How does an antibody grip a surface where greasy and charged side chains sit side by side? This site on the ascorbate-specific PTS system EIIA component mixes aromatic rings and isoleucines with glutamates and arginines, which are costly to bury without a partner.

Target: MTIKQLLQEANAVQVGIAARDWQQVIAMAARPLVEGGYIQASYPQAVIENTLTHGAYYVFEEGIAIPHARPETGVIRDCFSMVLLSEPVSFDGSDKADIVIMFGARDSNAHIEEGIRAIVTLLEDEETLVRLRQASSVAEVMEIL

Starting antibody Fv: VH: QVQLQESGPGLVKPSETLSLTCTVSGFSHFRFFSHWVRQAPGKGLEWLGVIDVLGDSLYNTPFTSRLTISVDTSKNQFSLKLSSVTAADTAVYYCARQYLTSLKHWGQGTLVTVSS VL: EIVLTQSPDFQSVTPKEKVTITCRASQSIKNLLHWYQQKPDQSPKLLIKHASTLLSGIPSRFSGSGSGTDFTLTINSLEAEDAATYYCQQAYTIKTTFGQGTKLEIK

Predicted starting complex, target first:
Amino acid sequence: MTIKQLLQEANAVQVGIAARDWQQVIAMAARPLVEGGYIQASYPQAVIENTLTHGAYYVFEEGIAIPHARPETGVIRDCFSMVLLSEPVSFDGSDKADIVIMFGARDSNAHIEEGIRAIVTLLEDEETLVRLRQASSVAEVMEIL
Amino acid sequence: QVQLQESGPGLVKPSETLSLTCTVSGFSHFRFFSHWVRQAPGKGLEWLGVIDVLGDSLYNTPFTSRLTISVDTSKNQFSLKLSSVTAADTAVYYCARQYLTSLKHWGQGTLVTVSS
Amino acid sequence: EIVLTQSPDFQSVTPKEKVTITCRASQSIKNLLHWYQQKPDQSPKLLIKHASTLLSGIPSRFSGSGSGTDFTLTINSLEAEDAATYYCQQAYTIKTTFGQGTKLEIK
């Protein structure tokens, strides 16, 4: 399944979101996935712990954050969640992001290849980033994807 | 500017374990897949494997029984161990860091000679 | 495994010539192909990402094209400093692969 299809399935696109800090962003991104039965509440907690332990290893200078943890920390089904922030948020330091895509994948090696690669391939296109930042609705996001 | 530097013994005896460390410095972000690539004298580039910051690794199929890649994010280091080496393992060993989809940053390389 | 086959393996070239190097993938890799330059006794240097996007600081005489299975690196007016070995790399899978290389030498 594509990232678009998985976002639609989980109803997990949020646009124009305001957050005070990166921990609130992780909670917001996780909520539709927890409520939909894609991840356990232990998964976003593992993401926070990884960030505090390793730093914001999933933040890119293009303003993209890809929060994730190991499958065994609480992934039930493969999933994606997208949060487009109204203002960039710093993740445990000076790095800021306004395009946030959380993913969860069930298999360790397959999820590395499929999840992260799919997201970075999509977002390495600068036109896509511009269009996502200009989107004002879930419908507009789905047209871009 | 991200810089990578390989370190370790340049000479290894056959049947022993080749061990290298890559130290990463000068980067502004802590988000990369880290790779090992080697090049035998006069030959092309051969990908060995990759590791992420969480310690999940993936190896090129011929090396799955002999290769271990590990990471220590507290030291900004990742390491390679290749067991049971032969003369065929003589090569320049490069560490490289992936940024998004490409290998943007490379170490200078270190020659490891396997000599009986 | 995705095999990348470069052509030619070796080419002796004259400065100011146009040089074309090809890379063929054993299956479609979309545009997830990168080109590297490796000068003697140096590490590889990324030139072109995503088949056609030139990295900052790379001379405009370098260009890339293609998608799917067939890719081309072009040097429009070769300079002496371009004598090097060129590699394509597929990034379609995380188990990445390189082409065998194309060595350019100056006559």
């Amino acid at each position: 399944m594509t990232i678009k299809q998985l976002l639609q399935e989980a109803n997990a696109v949020q646009v124009g979101i305001a957050a005070r800090d990166w921990q609130q962003v992780i909670a917001m991104a996780a909520r539709p996935l927890v409520e939909g039965g894609y991840i356990q509440a232990s998964y976003p907690q593992a993401v926070i712990e990884n960030t505090l332990t390793h730093g914001a290893y999933y933040v890119f200078e293009e303003g993209i954050a890809i929060p994730h943890a190991r499958p065994e920390t609480g992934v039930i089904r493969d999933c994606f969640s997208m949060v487009l922030l109204s203002e960039p948020v710093s993740f445990d330091g000076s790095d800021k992001a306004d395009i946030v895509i959380m993913f969860g994948a069930r298999d360790s090696n397959a999820h590395i290849e499929e999840g992260i690669r799919a997201i970075v391939t999509l977002l390495e296109d600068e036109e896509t980033l511009v269009r996502l930042r200009q989107a004002s609705s879930v419908a507009e996001v789905m047209e871009i994807l | 500017q991200v810089q990578l530097q390989e370190s370790g013994p340049g000479l290894v005896k056959p049947s022993e374990t080749l061990s290298l460390t890559c130290t990463v410095s000068g980067f502004s972000h802590f988000r990369f897949f880290s790779h090992w690539v080697r090049q035998a004298p006069g030959k092309g580039l051969e990908w060995l494997g990759v590791i992420d910051v969480l310690g999940d690794s993936l190896y090129n199929t011929p090396f799955t029984s002999r290769l271990t890649i590990s990471v220590d994010t507290s030291k900004n280091q990742f390491s390679l161990k290749l067991s049971s080496v032969t003369a065929a393992d003589t090569a320049v060993y490069y560490c490289a860091r992936q940024y998004l989809t490409s290998l943007k940053h490379w170490g200078q390389g270190t020659l490891v000679t396997v000599s009986s | 495994e995705i095999v990348l086959t470069q052509s030619p393996d070796f080419q002796s070239v004259t400065p100011k010539e146009k040089v074309t190097i090809t890379c063929r993938a054993s299956q479609s890799i979309k545009n997830l192909l990168h080109w590297y330059q490796q000068k003697p006794d140096q590490s590889p240097k990324l030139l072109i990402k995503h088949a056609s996007t030139l990295l900052s600081g790379i001379p405009s005489r370098f260009s890339g094209s293609g998608s799917g299975t067939d890719f081309t690196l072009t040097i429009n007016s070769l300079e002496a400093e371009d004598a090097a070995t060129y590699y394509c790399q597929q990034a379609y899978t995380i188990k990445t692969t390189f082409g065998q290389g194309t060595k350019l030498e100056i006559k």

All structures and binding outcomes here are computed, not measured. Numbering runs sequentially along each chain. Antibody residues are marked heavy or light, and the rest are the target's. Each mutant is compared with the baseline, the best design so far.

Q: Light Ile94, in CDR-L3, rests against Glu113. What does I94L do?

A: Predicted affinity is about the same, so the baseline stays. The leucine touches Ile112 instead, perhaps trading one modest contact for another.

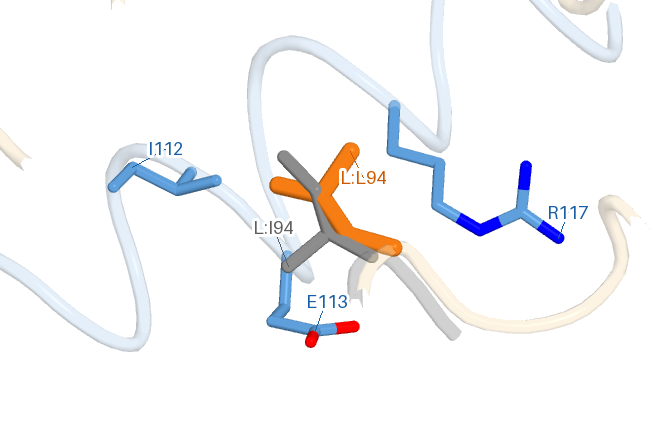
Light I94L near Ile112, Glu113 and Arg117, with the old side chain gray, the new one orange and target residues blue. The close-ups each come from a single predicted structure, whose polar contacts are dashed; only those that persist from model to model count as bonds in the text.

Q: Heavy Phe30 touches Tyr57, while heavy Leu54 lies against Asn50, Tyr57, Ala69 and Arg70. How does F30Y/L54N fare?

A: Expected binding holds level, and neither mutation is kept. The tyrosine meets Phe60, and the asparagine retains only Arg70, backbone hydrogen bond included. That bond may matter more than the leucine's packing.

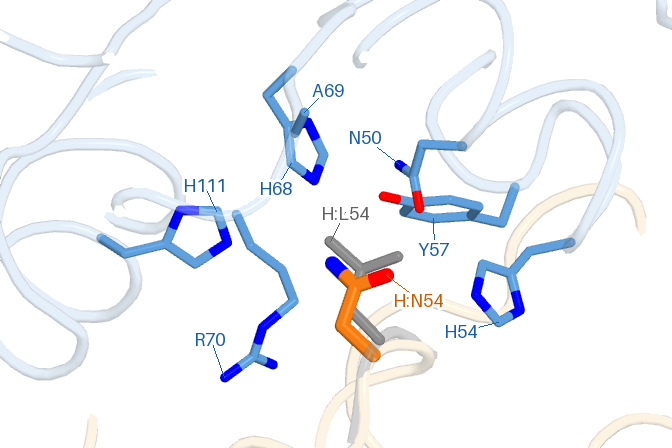
Heavy L54N among Asn50, Tyr57, Ala69 and Arg70.

Q: Heavy Asp56 forms a salt bridge with Arg70. Heavy Tyr99 touches Phe60 and hydrogen-bonds to Glu62 and the Glu61 backbone. What about D56A/Y99F?

A: The pair is predicted to weaken binding and is dropped. Those polar bonds vanish, leaving alanine against Ile112 and phenylalanine against Glu61. Unpartnered glutamates or alanine's small size could be responsible, but this mutant cannot separate the two.

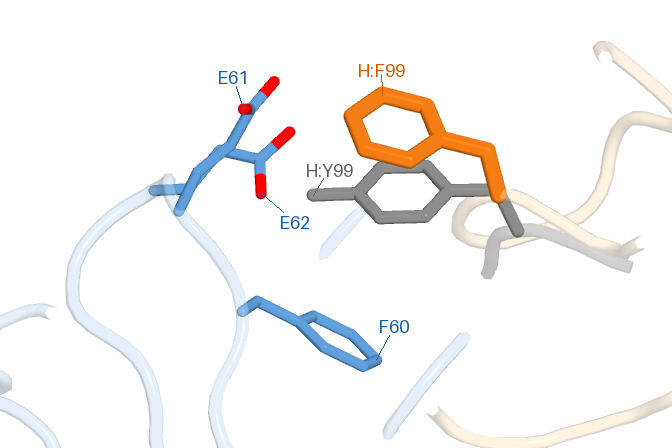
Heavy Y99F beside Phe60, Glu61 and Glu62.

Q: Heavy Leu100, in CDR-H3, sits among Phe60, Val120 and Glu124. What follows from L100F?

A: Predicted affinity is higher, making this the baseline. The ring keeps those neighbours and also reaches Glu62 and Ile64, probably filling a partly hydrophobic hollow more completely than leucine.

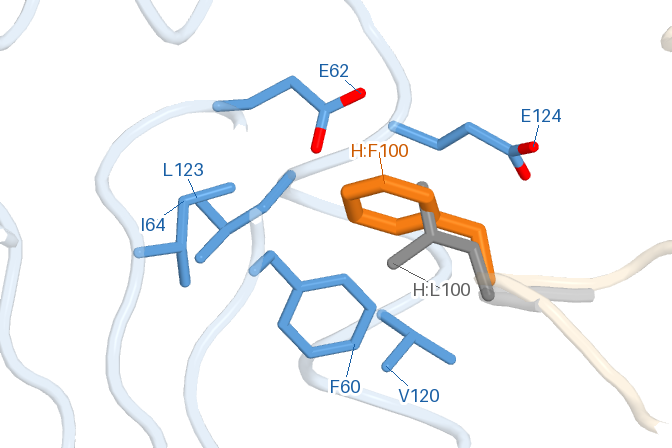
Heavy L100F amid Phe60, Glu62, Ile64, Val120 and Glu124.

Q: Next door, heavy Thr101 hydrogen-bonds to Glu124. How does T101H compare?

A: It is expected to be a weaker binder, so threonine stays. Histidine hydrogen-bonds to Arg117, Thr121 and Glu124, but heavy Tyr99 loses its bond to the Glu61 backbone and light Leu32 leaves Thr121. The bulkier ring may gain its contacts by displacing its neighbours.

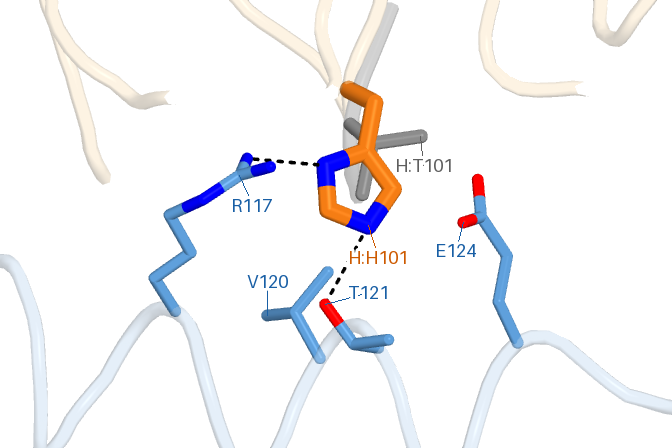
Heavy T101H facing Arg117, Val120, Thr121 and Glu124.

Q: Heavy Phe32, in CDR-H1, touches His68 and Ile116. Heavy Asp56, in CDR-H2, pairs with Arg70 and now hydrogen-bonds to Ser108 and His111. What does F32L/D56I bring?

A: It is predicted to strengthen binding, and both mutations carry forward. The leucine nestles against Tyr57, Tyr58, Phe60 and Ile116, while the isoleucine covers Arg70, Ser108, His111 and Ile112. Better nonpolar packing plausibly outweighs the lost salt bridge, though neither mutation can be credited alone.

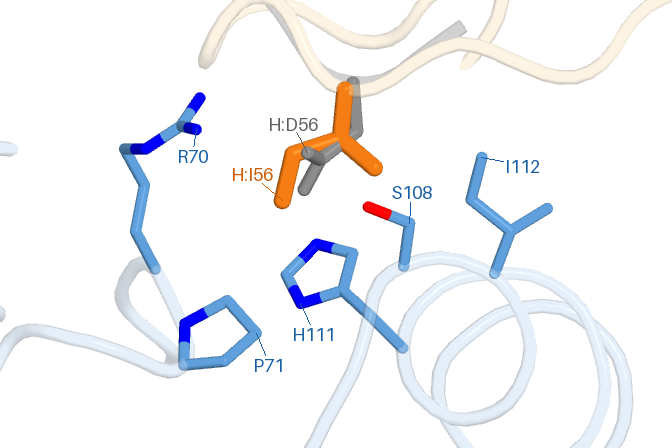
Heavy D56I with Arg70, Pro71, Ser108, His111 and Ile112.

Q: Heavy Phe33 leans on Ile112 and Ile116, a helical turn apart. What happens with F33L?

A: This mutant is expected to be a stronger binder and becomes the baseline. Leucine keeps both contacts, while heavy Val50 reaches Ile112 and heavy Leu58 reaches Asn109. A smaller side chain may let its neighbours settle onto the helix, although heavy Arg31 loses hydrogen bonds to the His54 and Tyr57 backbones.

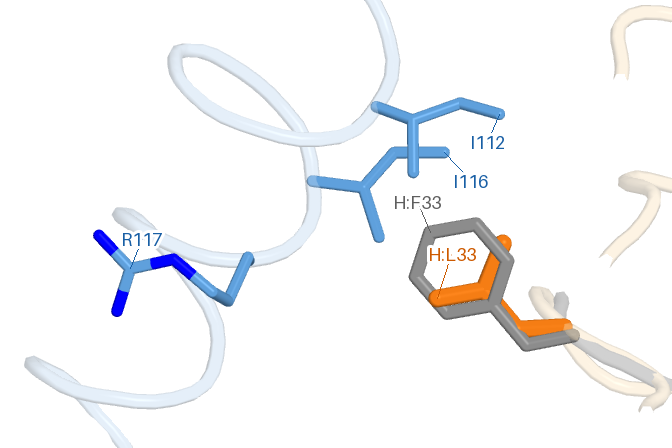
Heavy F33L alongside Ile112, Ile116 and Arg117.

Q: Heavy Ser102 has no consistent contact with the target. Does S102T matter?

A: Predicted affinity hardly moves, and serine stays. Threonine only grazes Glu124, so its extra methyl group probably buries little.

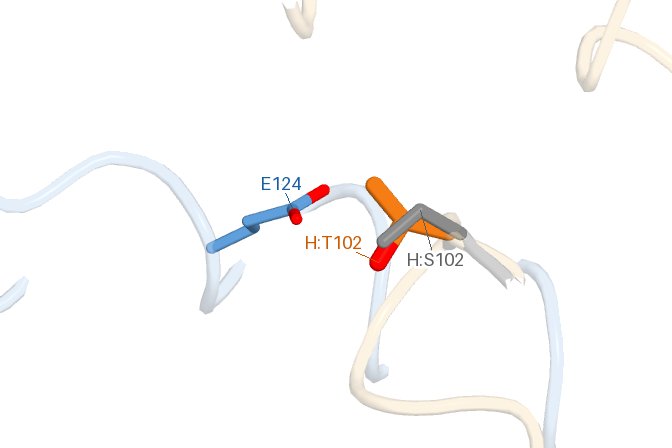
Heavy S102T near Glu124.

Q: Heavy Ser57 just brushes Ser108 and Ile112. What comes of S57H?

A: Modelled binding is similar, leaving the baseline in place. Histidine makes the same faint contacts, suggesting that added bulk here largely misses the target.

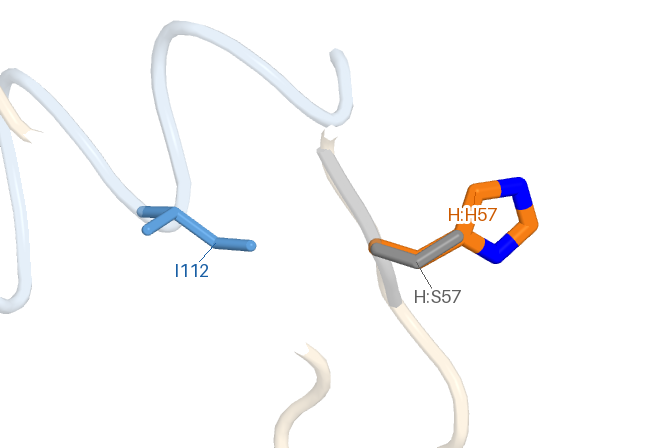
Heavy S57H near Ile112.

Q: Light Ile94 now touches Ile112 and Glu113, with a backbone hydrogen bond to the latter. How about I94M?

A: No real change in affinity is predicted, so isoleucine remains. Methionine lies against Ile112 and Arg117 and preserves the backbone bond. As with leucine, the exact hydrophobic shape seems unimportant.

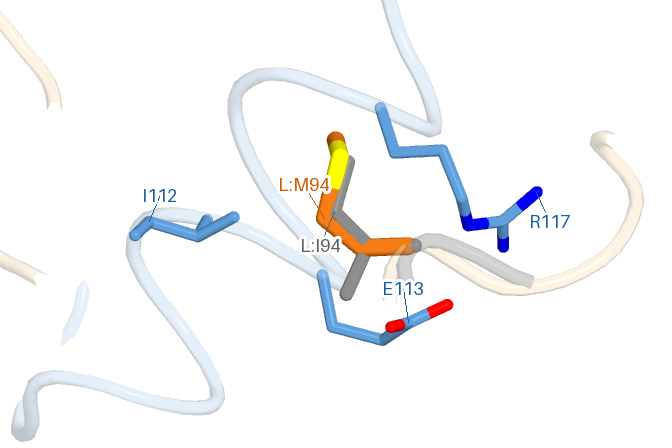
Light I94M beside Ile112, Glu113 and Arg117.

Q: Heavy Asp52 hydrogen-bonds to His111, while heavy Tyr99 touches Phe60 and bonds to Glu62. What is the effect of D52E/Y99R?

A: Expected affinity is comparable, and the pair is set aside. The glutamate adds His68 and Ile116 as partners, and the arginine forms salt bridges with Glu61 and Glu62. Lost ring packing and the cost of stripping water from charges may cancel these gains.

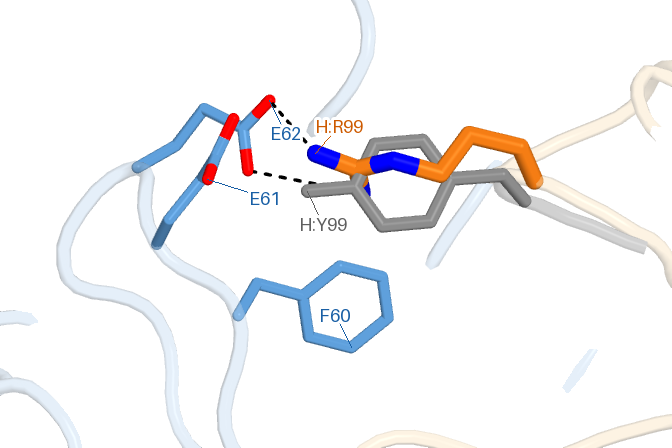
Heavy Y99R facing Phe60, Glu61 and Glu62.

Q: Heavy Phe30 now only skims Tyr57, and heavy Leu54 still contacts Asn50, Tyr57, Ala69 and Arg70. Where does F30N/L54N land?

A: Predicted binding is level with the baseline, which stays. Heavy Asn30 meets Phe60, while heavy Asn54 hydrogen-bonds to Asn50 and Tyr57. The backbone bond to Arg70 survives again, which may explain the tolerance.

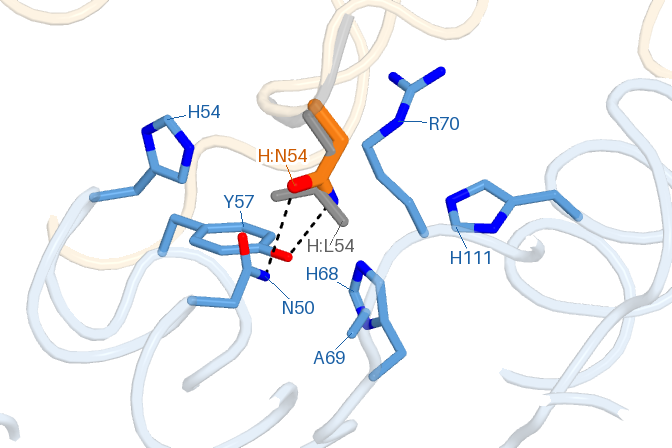
Heavy L54N surrounded by Asn50, His54, Tyr57 and Arg70.

Q: Light Thr93 is at the edge of contact with Glu113 and Arg117. What does T93I change?

A: The mutant is expected to bind about as well and is not kept. Isoleucine settles against Glu113, a charged partner that probably offers it little.

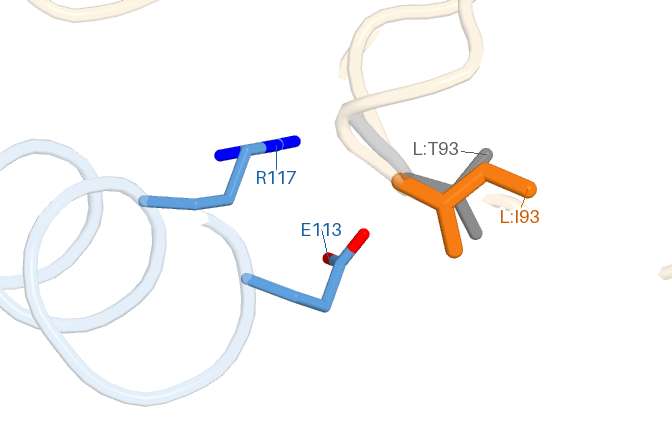
Light T93I next to Glu113 and Arg117.

Q: Heavy Phe100 contacts Phe60, Glu62, Ile64, Val120, Leu123 and Glu124. How does F100Y do?

A: Predicted affinity is essentially unchanged, so phenylalanine stays. Tyrosine keeps that packing and adds a hydrogen bond to Glu62, suggesting that the shared ring does the work.

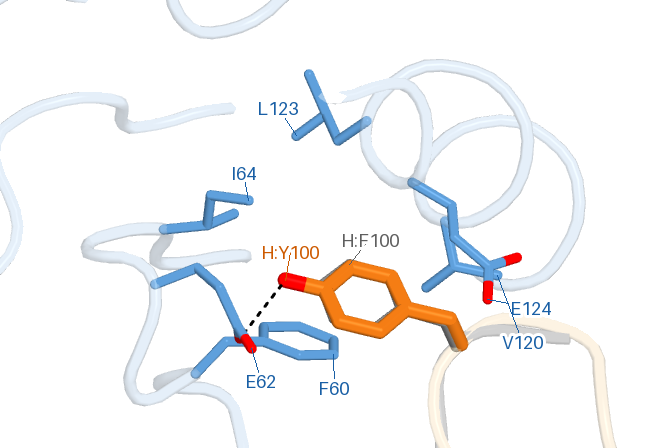
Heavy F100Y among Phe60, Glu62, Ile64, Val120, Leu123 and Glu124.

Q: Heavy Leu32 touches Tyr57, Tyr58, Phe60 and Ile116. What results from L32V?

A: Computed binding is much the same, and leucine is retained. The shorter valine loses Phe60, but heavy Phe30 picks up Tyr58 and Phe60, possibly compensating.

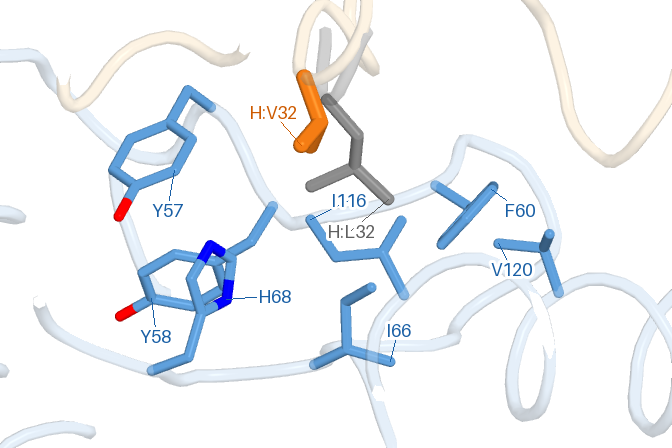
Heavy L32V with Tyr57, Tyr58, Phe60 and Ile116.

The best design carries heavy F32L/F33L/D56I/L100F, and its predicted affinity is far higher than that of the starting antibody.

Final Fv: VH: QVQLQESGPGLVKPSETLSLTCTVSGFSHFRLLSHWVRQAPGKGLEWLGVIDVLGISLYNTPFTSRLTISVDTSKNQFSLKLSSVTAADTAVYYCARQYFTSLKHWGQGTLVTVSS VL: EIVLTQSPDFQSVTPKEKVTITCRASQSIKNLLHWYQQKPDQSPKLLIKHASTLLSGIPSRFSGSGSGTDFTLTINSLEAEDAATYYCQQAYTIKTTFGQGTKLEIK

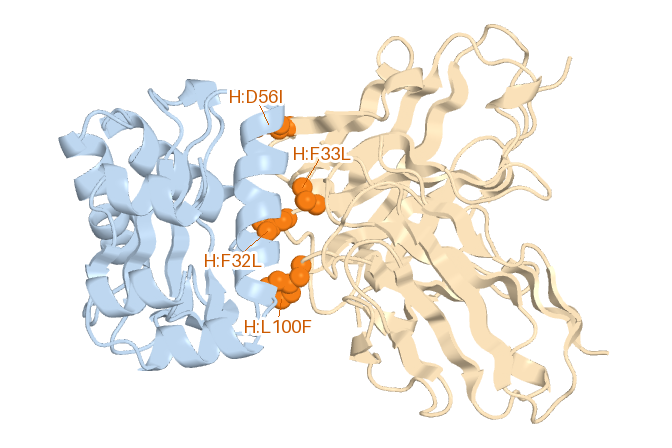
The final complex, with the target pale blue, the antibody pale orange and the side chains of heavy F32L/F33L/D56I/L100F as orange spheres.

For this target, the predictions favor well-fitted hydrophobic side chains on the heavy chain. Heavy position 100 suits an aromatic ring between Phe60, Ile64 and Val120, whereas heavy 33 does better with leucine than phenylalanine against Ile112 and Ile116. An aliphatic residue at heavy 32, by Tyr57 and Tyr58, is favored together with isoleucine at heavy 56, between Arg70 and Ile112.

Polar partners surround this core in the model. Heavy Tyr99 engages Glu62, while heavy Thr101, light Lys49 and light His50 converge on Glu124. The backbones of heavy Leu54 and light Tyr92 hold Arg70 and Arg117, respectively. The predictions argue against histidine at heavy 101, and against combining alanine at heavy 56 with phenylalanine at heavy 99. Extra bulk at the rim brings no expected gain, and neither do extra hydrogen bonds alone.